Researcher: The target is a MerR family transcriptional regulator from Eubacteriales.

Target sequence: MEYGIHALAGLAGVSARTLRYYDQIGLLRPSGTTEAGYRLYGEREVDLLQQILFYRALGVPLKEIARIVQADGFDRLRALESHLSALYARQTSFILFDFSNTKK

Starting minibinder: SEEQARRNQAFMIRGIARIAVRHARAEGDPTPEGARELFDLFFSAVRGMGAPLSPLDEEDERRVERLIREFLA

Modeller: All structures and binding outcomes here are computed predictions, not measurements.

Researcher: What does F to G at position 11 of the binder do?

Modeller: It makes a far poorer predicted binder. On the binder's first helix, F11 nestles among target L8, L11, A12, V46, L49 and Q50. With glycine, no reliable binding arrangement emerges, probably because this largely nonpolar pocket is left empty.

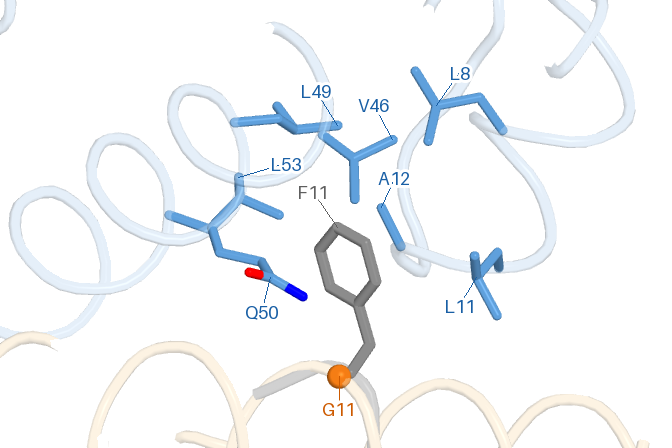
F to G at position 11 is overlaid on the earlier pose, with the old side chain gray, the new residue orange and target residues, including L8, L11 and L49, blue. Each close-up shows one of several predicted models, with close polar atoms joined by dashes; some don't hold up in repeat predictions, and the text doesn't count them.

Researcher: How about E to K at position 27, L to A at 41 and F to P at 42?

Modeller: This mutant is a much poorer predicted binder than the start, and its placement is uncertain. Originally, binder E27 lies near the like-charged target E81, L41 grazes target F97, and F42 rests against target F54, L84 and F99. Proline may disrupt the second helix, though its effect isn't isolated.

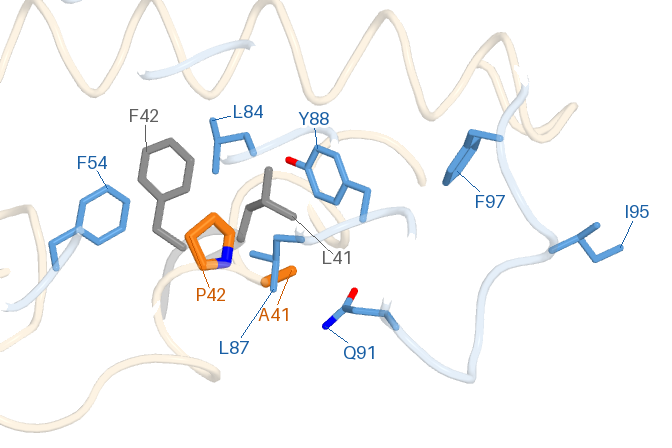
F to P at position 42 and L to A at 41 appear with target F54, L84 and F97.

Researcher: And F to N at position 11?

Modeller: The result is a far poorer predicted binder, with no dependable pose. Small, polar asparagine presumably cannot replace the ring's contacts with the target's leucines.

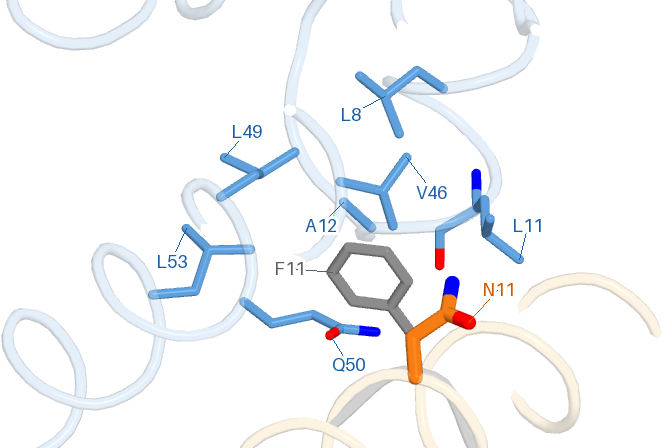
F to N at position 11 is overlaid on the earlier pose beside target L8, L11 and L49.

Researcher: What about F to L at position 42?

Modeller: That is a better predicted binder and becomes the current lead. Leucine keeps the contacts with target F54 and L84 while trading F99 for L80. Its branched shape may fit this hydrophobic patch more comfortably.

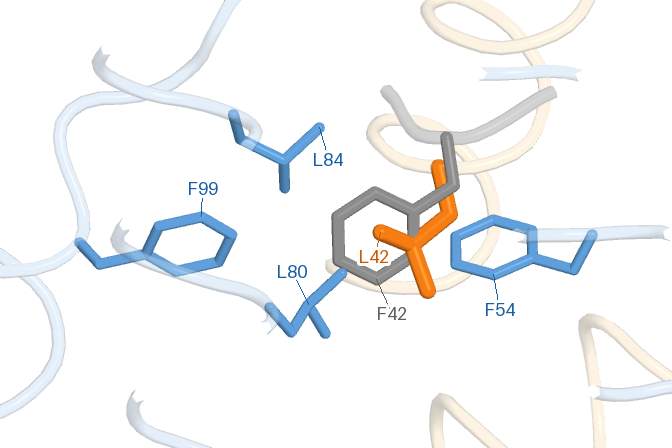
F to L at position 42 is shown with target F54, L80, L84 and F99.

Researcher: Suppose that lead takes F to L at position 11, H to R at 23 and L to E at 42?

Modeller: It becomes a much poorer predicted binder that cannot be placed reliably. The mutations replace the pocket-filling ring, a histidine against target L77, and the leucine against target F54, L80 and L84. Burying glutamate there is probably costly, but any of them could contribute.

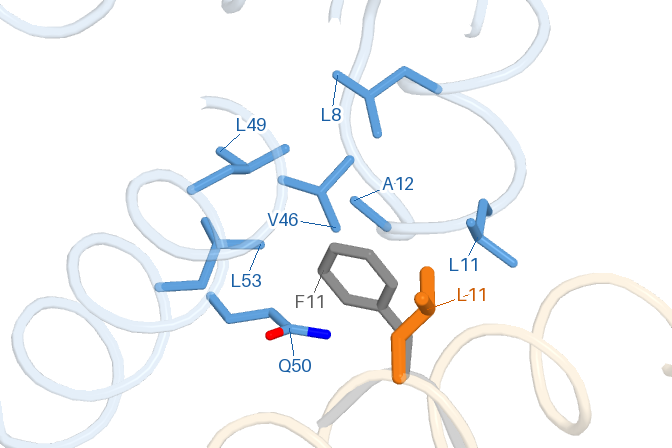
F to L at position 11 is overlaid on the earlier pose among target L8, L11 and V46.

Researcher: What comes of H to S at position 23, L to Y at 42 and M to Q at 49?

Modeller: Together they give a better predicted binder, and all carry forward in the current lead. Binder S23 only brushes target L77 and L80, while binder A26 gains contact with L77. Y42 keeps leucine's partners, target F54, L80 and L84, and Q49 keeps methionine's, target L58 and L87. Serine may let the helix settle closer, but no single mutation can be credited.

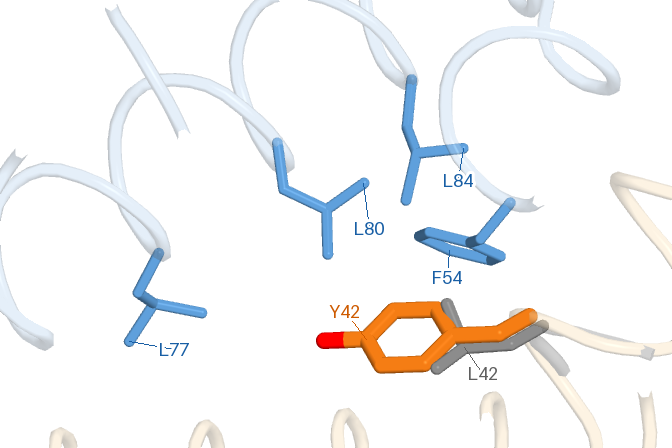
L to Y at position 42 appears with target F54, L80 and L84.

Researcher: And S to P at position 23, A to L at 45 and G to F at 48?

Modeller: This is a far poorer predicted binder than the current lead. P23 just grazes target L77, L45 stays marginal beside target L58, and F48 loses glycine's faint contact with target Q91. The binder shifts, losing its R22 salt bridge to target D47 and its E27 and Q49 contacts with target L77 and L58. Proline may distort the first helix.

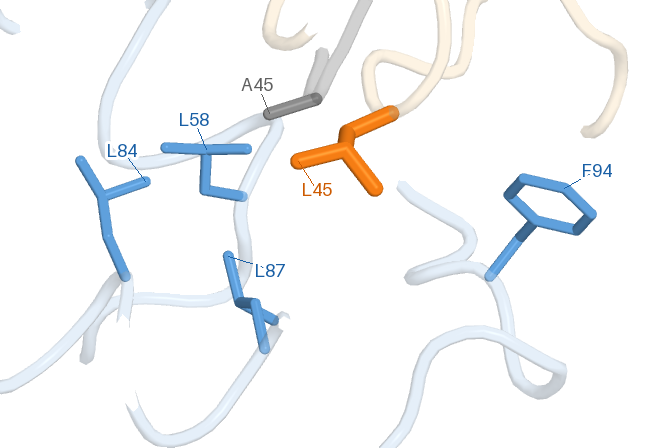
A to L at position 45 is shown with target L58, L84 and L87.

Researcher: What does R to F at position 7 give?

Modeller: A much poorer predicted binder. Both side chains only skim target L11, so the contacts don't explain the drop.

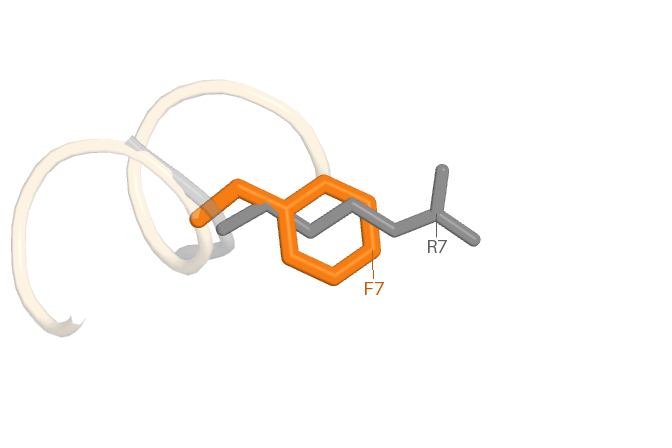
R to F at position 7 appears with no target residue close enough to draw.

Researcher: How does G to S at position 15 fare?

Modeller: The mutant is a far poorer predicted binder, lacking a trustworthy pose. Binder G15 lightly touches target Q50, and there may be no room for even a small side chain.

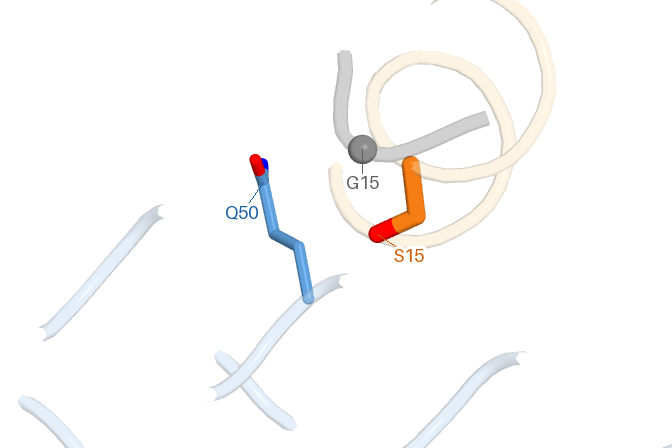
G to S at position 15 is shown beside target Q50.

Researcher: And Q to R at position 4?

Modeller: It is about as good a predicted binder, so the current lead stays. Glutamine's hydrogen bond to the backbone of target G10 disappears with no lasting replacement, suggesting that bond is dispensable.

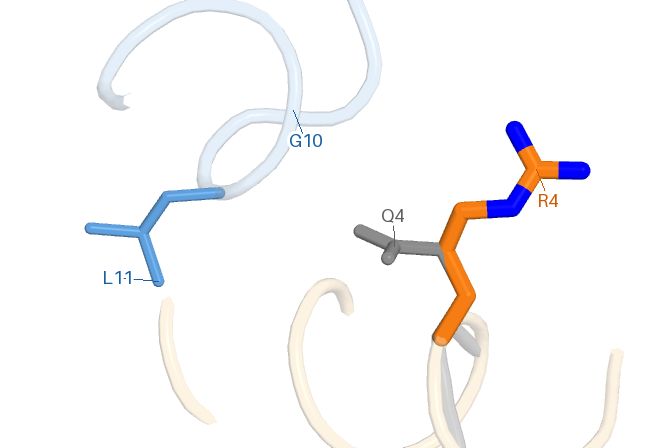
Q to R at position 4 appears with target G10 and L11.

Researcher: What about P to Y at position 32?

Modeller: Predicted binding is essentially unchanged, and proline stays. Neither residue makes sustained target contact from this spot on the second helix.

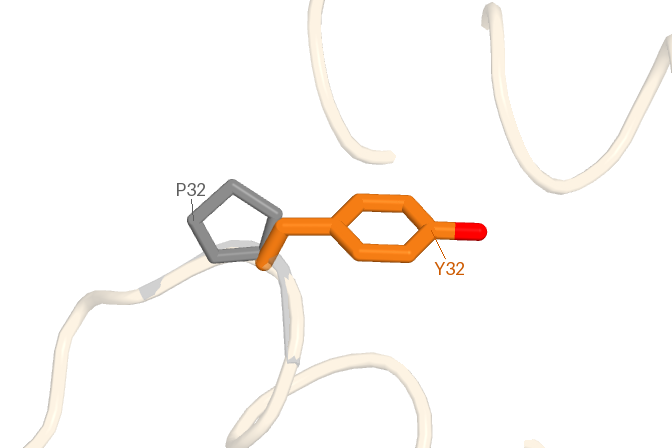
P to Y at position 32 is shown without nearby target residues.

Researcher: And G to A at position 48?

Modeller: That yields a comparable predicted binder and isn't carried forward. Glycine's glancing contact with target Q91 vanishes, apparently at little cost.

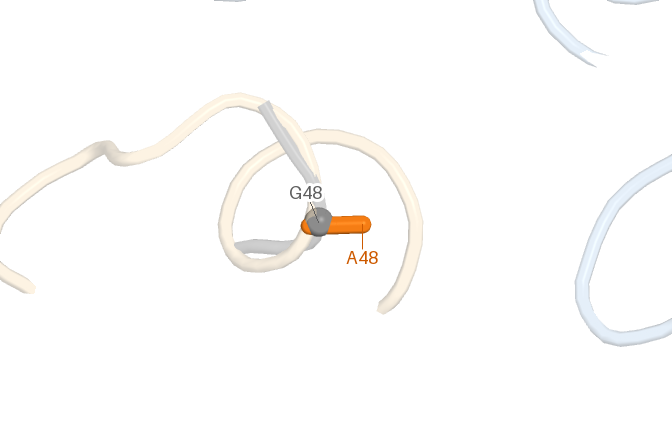
G to A at position 48 appears with no target residue in drawing range.

Researcher: What happens with R to K at position 14, G to N at 15 and V to Y at 46?

Modeller: They make a much poorer predicted binder with no settled placement. In the current lead, R14 and G15 brush target Q50, while binder V46 fits against target F54, A57 and L58. Asparagine may crowd position 15, as suspected for serine, and tyrosine could add to the crowding.

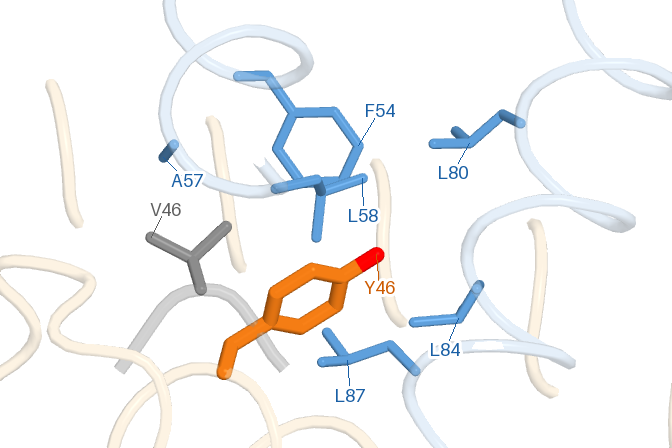
V to Y at position 46 is shown with target F54, A57 and L58.

Researcher: How about L to I at position 38?

Modeller: Isoleucine makes it a poorer predicted binder. Neither residue holds a target contact, so the interface offers no explanation. Branching next to the backbone may suit the helix less well.

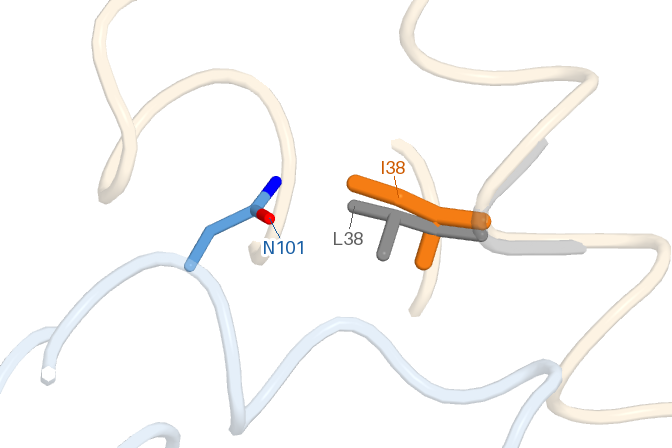
L to I at position 38 appears with target N101.

Researcher: And R to Y at position 14, R to H at 18 and A to V at 45?

Modeller: A far poorer predicted binder results, its pose unresolved. Binder R14 and A45 have only light contacts in the current lead, but R18 forms a salt bridge with target D47. Shorter, mostly neutral histidine is unlikely to preserve it, though the blame may be shared.

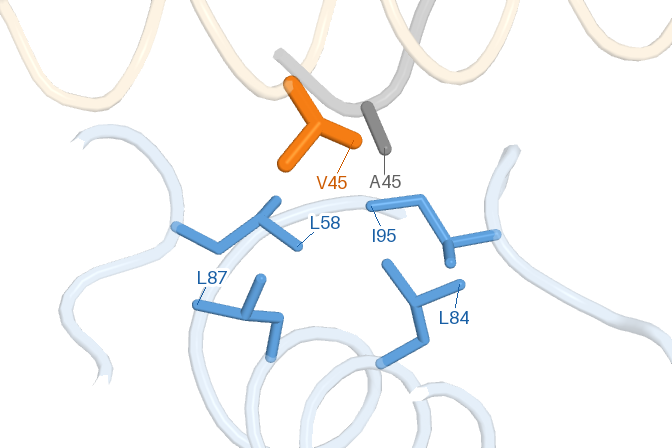
A to V at position 45 is shown with target L58, L84 and L87.

Researcher: What of M to S at position 12, Q to F at 49 and A to V at 51?

Modeller: That combination is a much poorer predicted binder and finds no convincing position. Beforehand, M12 leans on target L53, Q49 meets target L58 and L87, and the loop residue A51 grazes target A57. Lost nonpolar contact at 12 or added bulk at the others could be responsible.

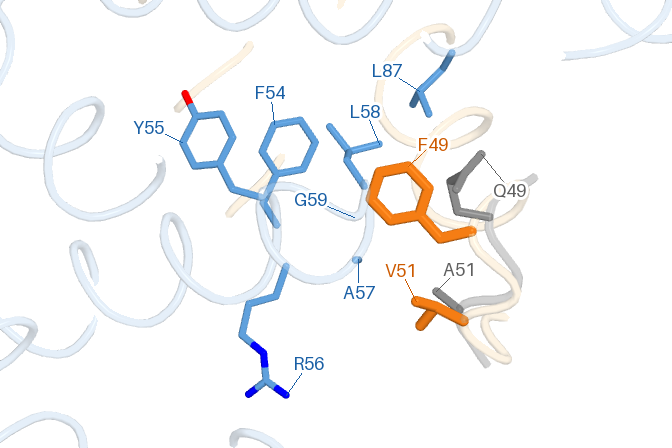
Q to F at position 49 and A to V at 51 are overlaid on the earlier pose near target A57, L58 and L87.

Researcher: How do R to W at position 7, S to Y at 23 and G to S at 48 fare?

Modeller: The mutant is a far poorer predicted binder. W7 and Y23 turn faint contacts with target L11 and L77 into fuller ones, Y23 hydrogen bonds to target E81, and S48 still skims target Q91. Binder F11 gains target L53 and R22 bonds to target Q51, while E27 loses target L77. These changes, mostly gains, don't explain the result, although an aromatic residue at 7 also fares badly alone.

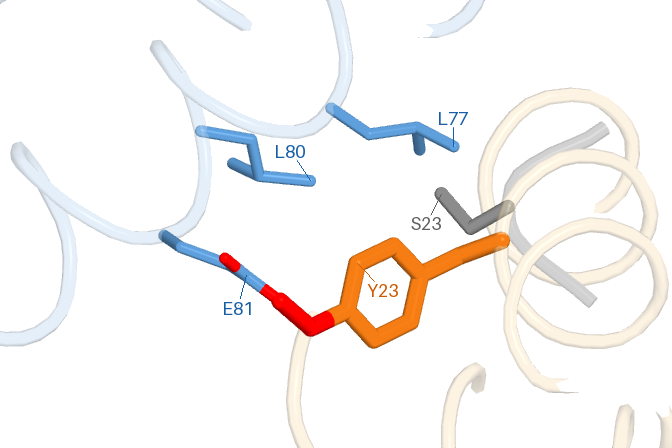
S to Y at position 23 appears with target L77, L80 and E81.

Researcher: And F to I at position 11, R to Y at 14 and A to F at 45?

Modeller: This gives a much poorer predicted binder, with no reliable pose. Isoleucine may underfill the pocket that binder F11 occupies, while rings replace residues that only brush target Q50, L58 and L84. Their effects can't be separated.

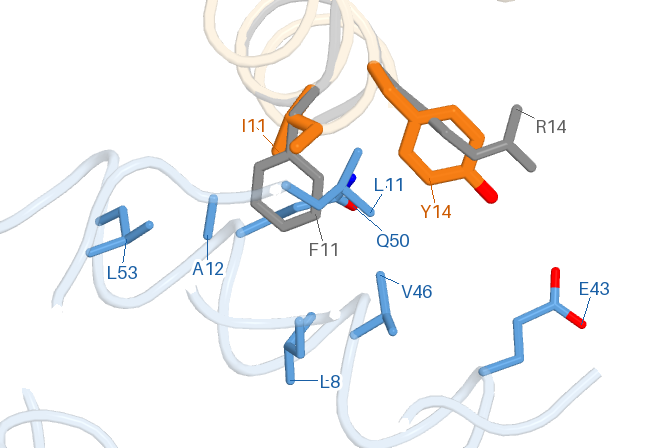
F to I at position 11 and R to Y at 14 are overlaid on the earlier pose near target L11, V46 and Q50.

Researcher: What about A to K at position 26, L to Q at 41 and V to F at 46?

Modeller: Against the current lead, it is a far poorer predicted binder. K26 swaps alanine's contact with target L77 for a salt bridge to target E81, Q41 meets target Y88 where leucine grazes L84, and F46 adds target L84 to valine's partners. The binder shifts: Q4 and N8 lose their hydrogen bonds to the target backbone around G10 and L11, and Q4 moves to target G13 and V14. The new contacts may come at the expense of overall fit.

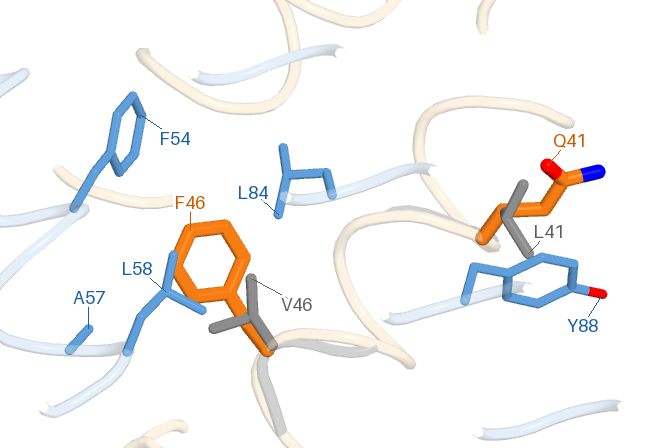
V to F at position 46 and L to Q at 41 appear near target F54, L84 and Y88, with the old binder overlaid on the new pose.

Researcher: Which design is best overall?

Modeller: The one carrying H to S at position 23, F to Y at 42 and M to Q at 49. It is a far better predicted binder than the start, with a confidently modelled interface.

Final sequence: SEEQARRNQAFMIRGIARIAVRSARAEGDPTPEGARELFDLYFSAVRGQGAPLSPLDEEDERRVERLIREFLA

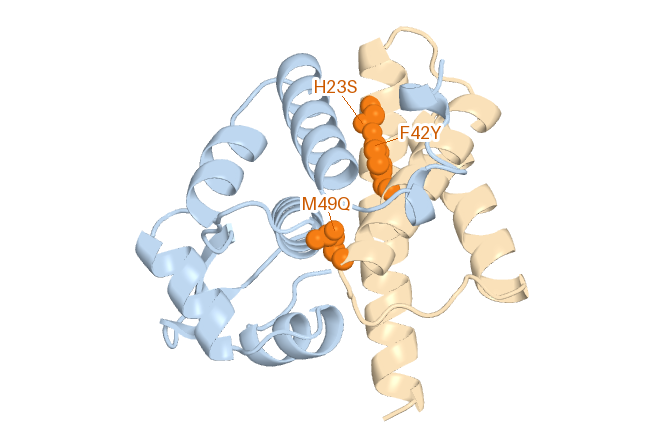
The final complex shows the target in pale blue and the binder in pale orange, with side chains that differ from the start as orange spheres.

Researcher: What does this target want from a binder?

Modeller: On the binder's first helix, the predictions favor phenylalanine at 11 for the pocket around target L8, L11 and L49, glycine at 15, and arginine over an aromatic at 7. Nonpolar M12, I16 and I19 cover target L53 and F54, R18 and R22 pair with target D47, and N8 hydrogen bonds to the target backbone, though none of these is tested alone.

On the second helix, they favor leucine or tyrosine at 42 against target F54, L80 and L84, with tyrosine accompanied by S23 and Q49. Compact valine at 46 appears to suit target A57 and L58. Binder positions 4, 32 and 48 each tolerate a substitution.

The predictions argue against shrinking F11, enlarging G15 or placing isoleucine at 38. Less certainly, combined mutations warn against proline at 23 or 42, charge at 42 and rings at 46. Extra contacts alone do not ensure a better predicted binder.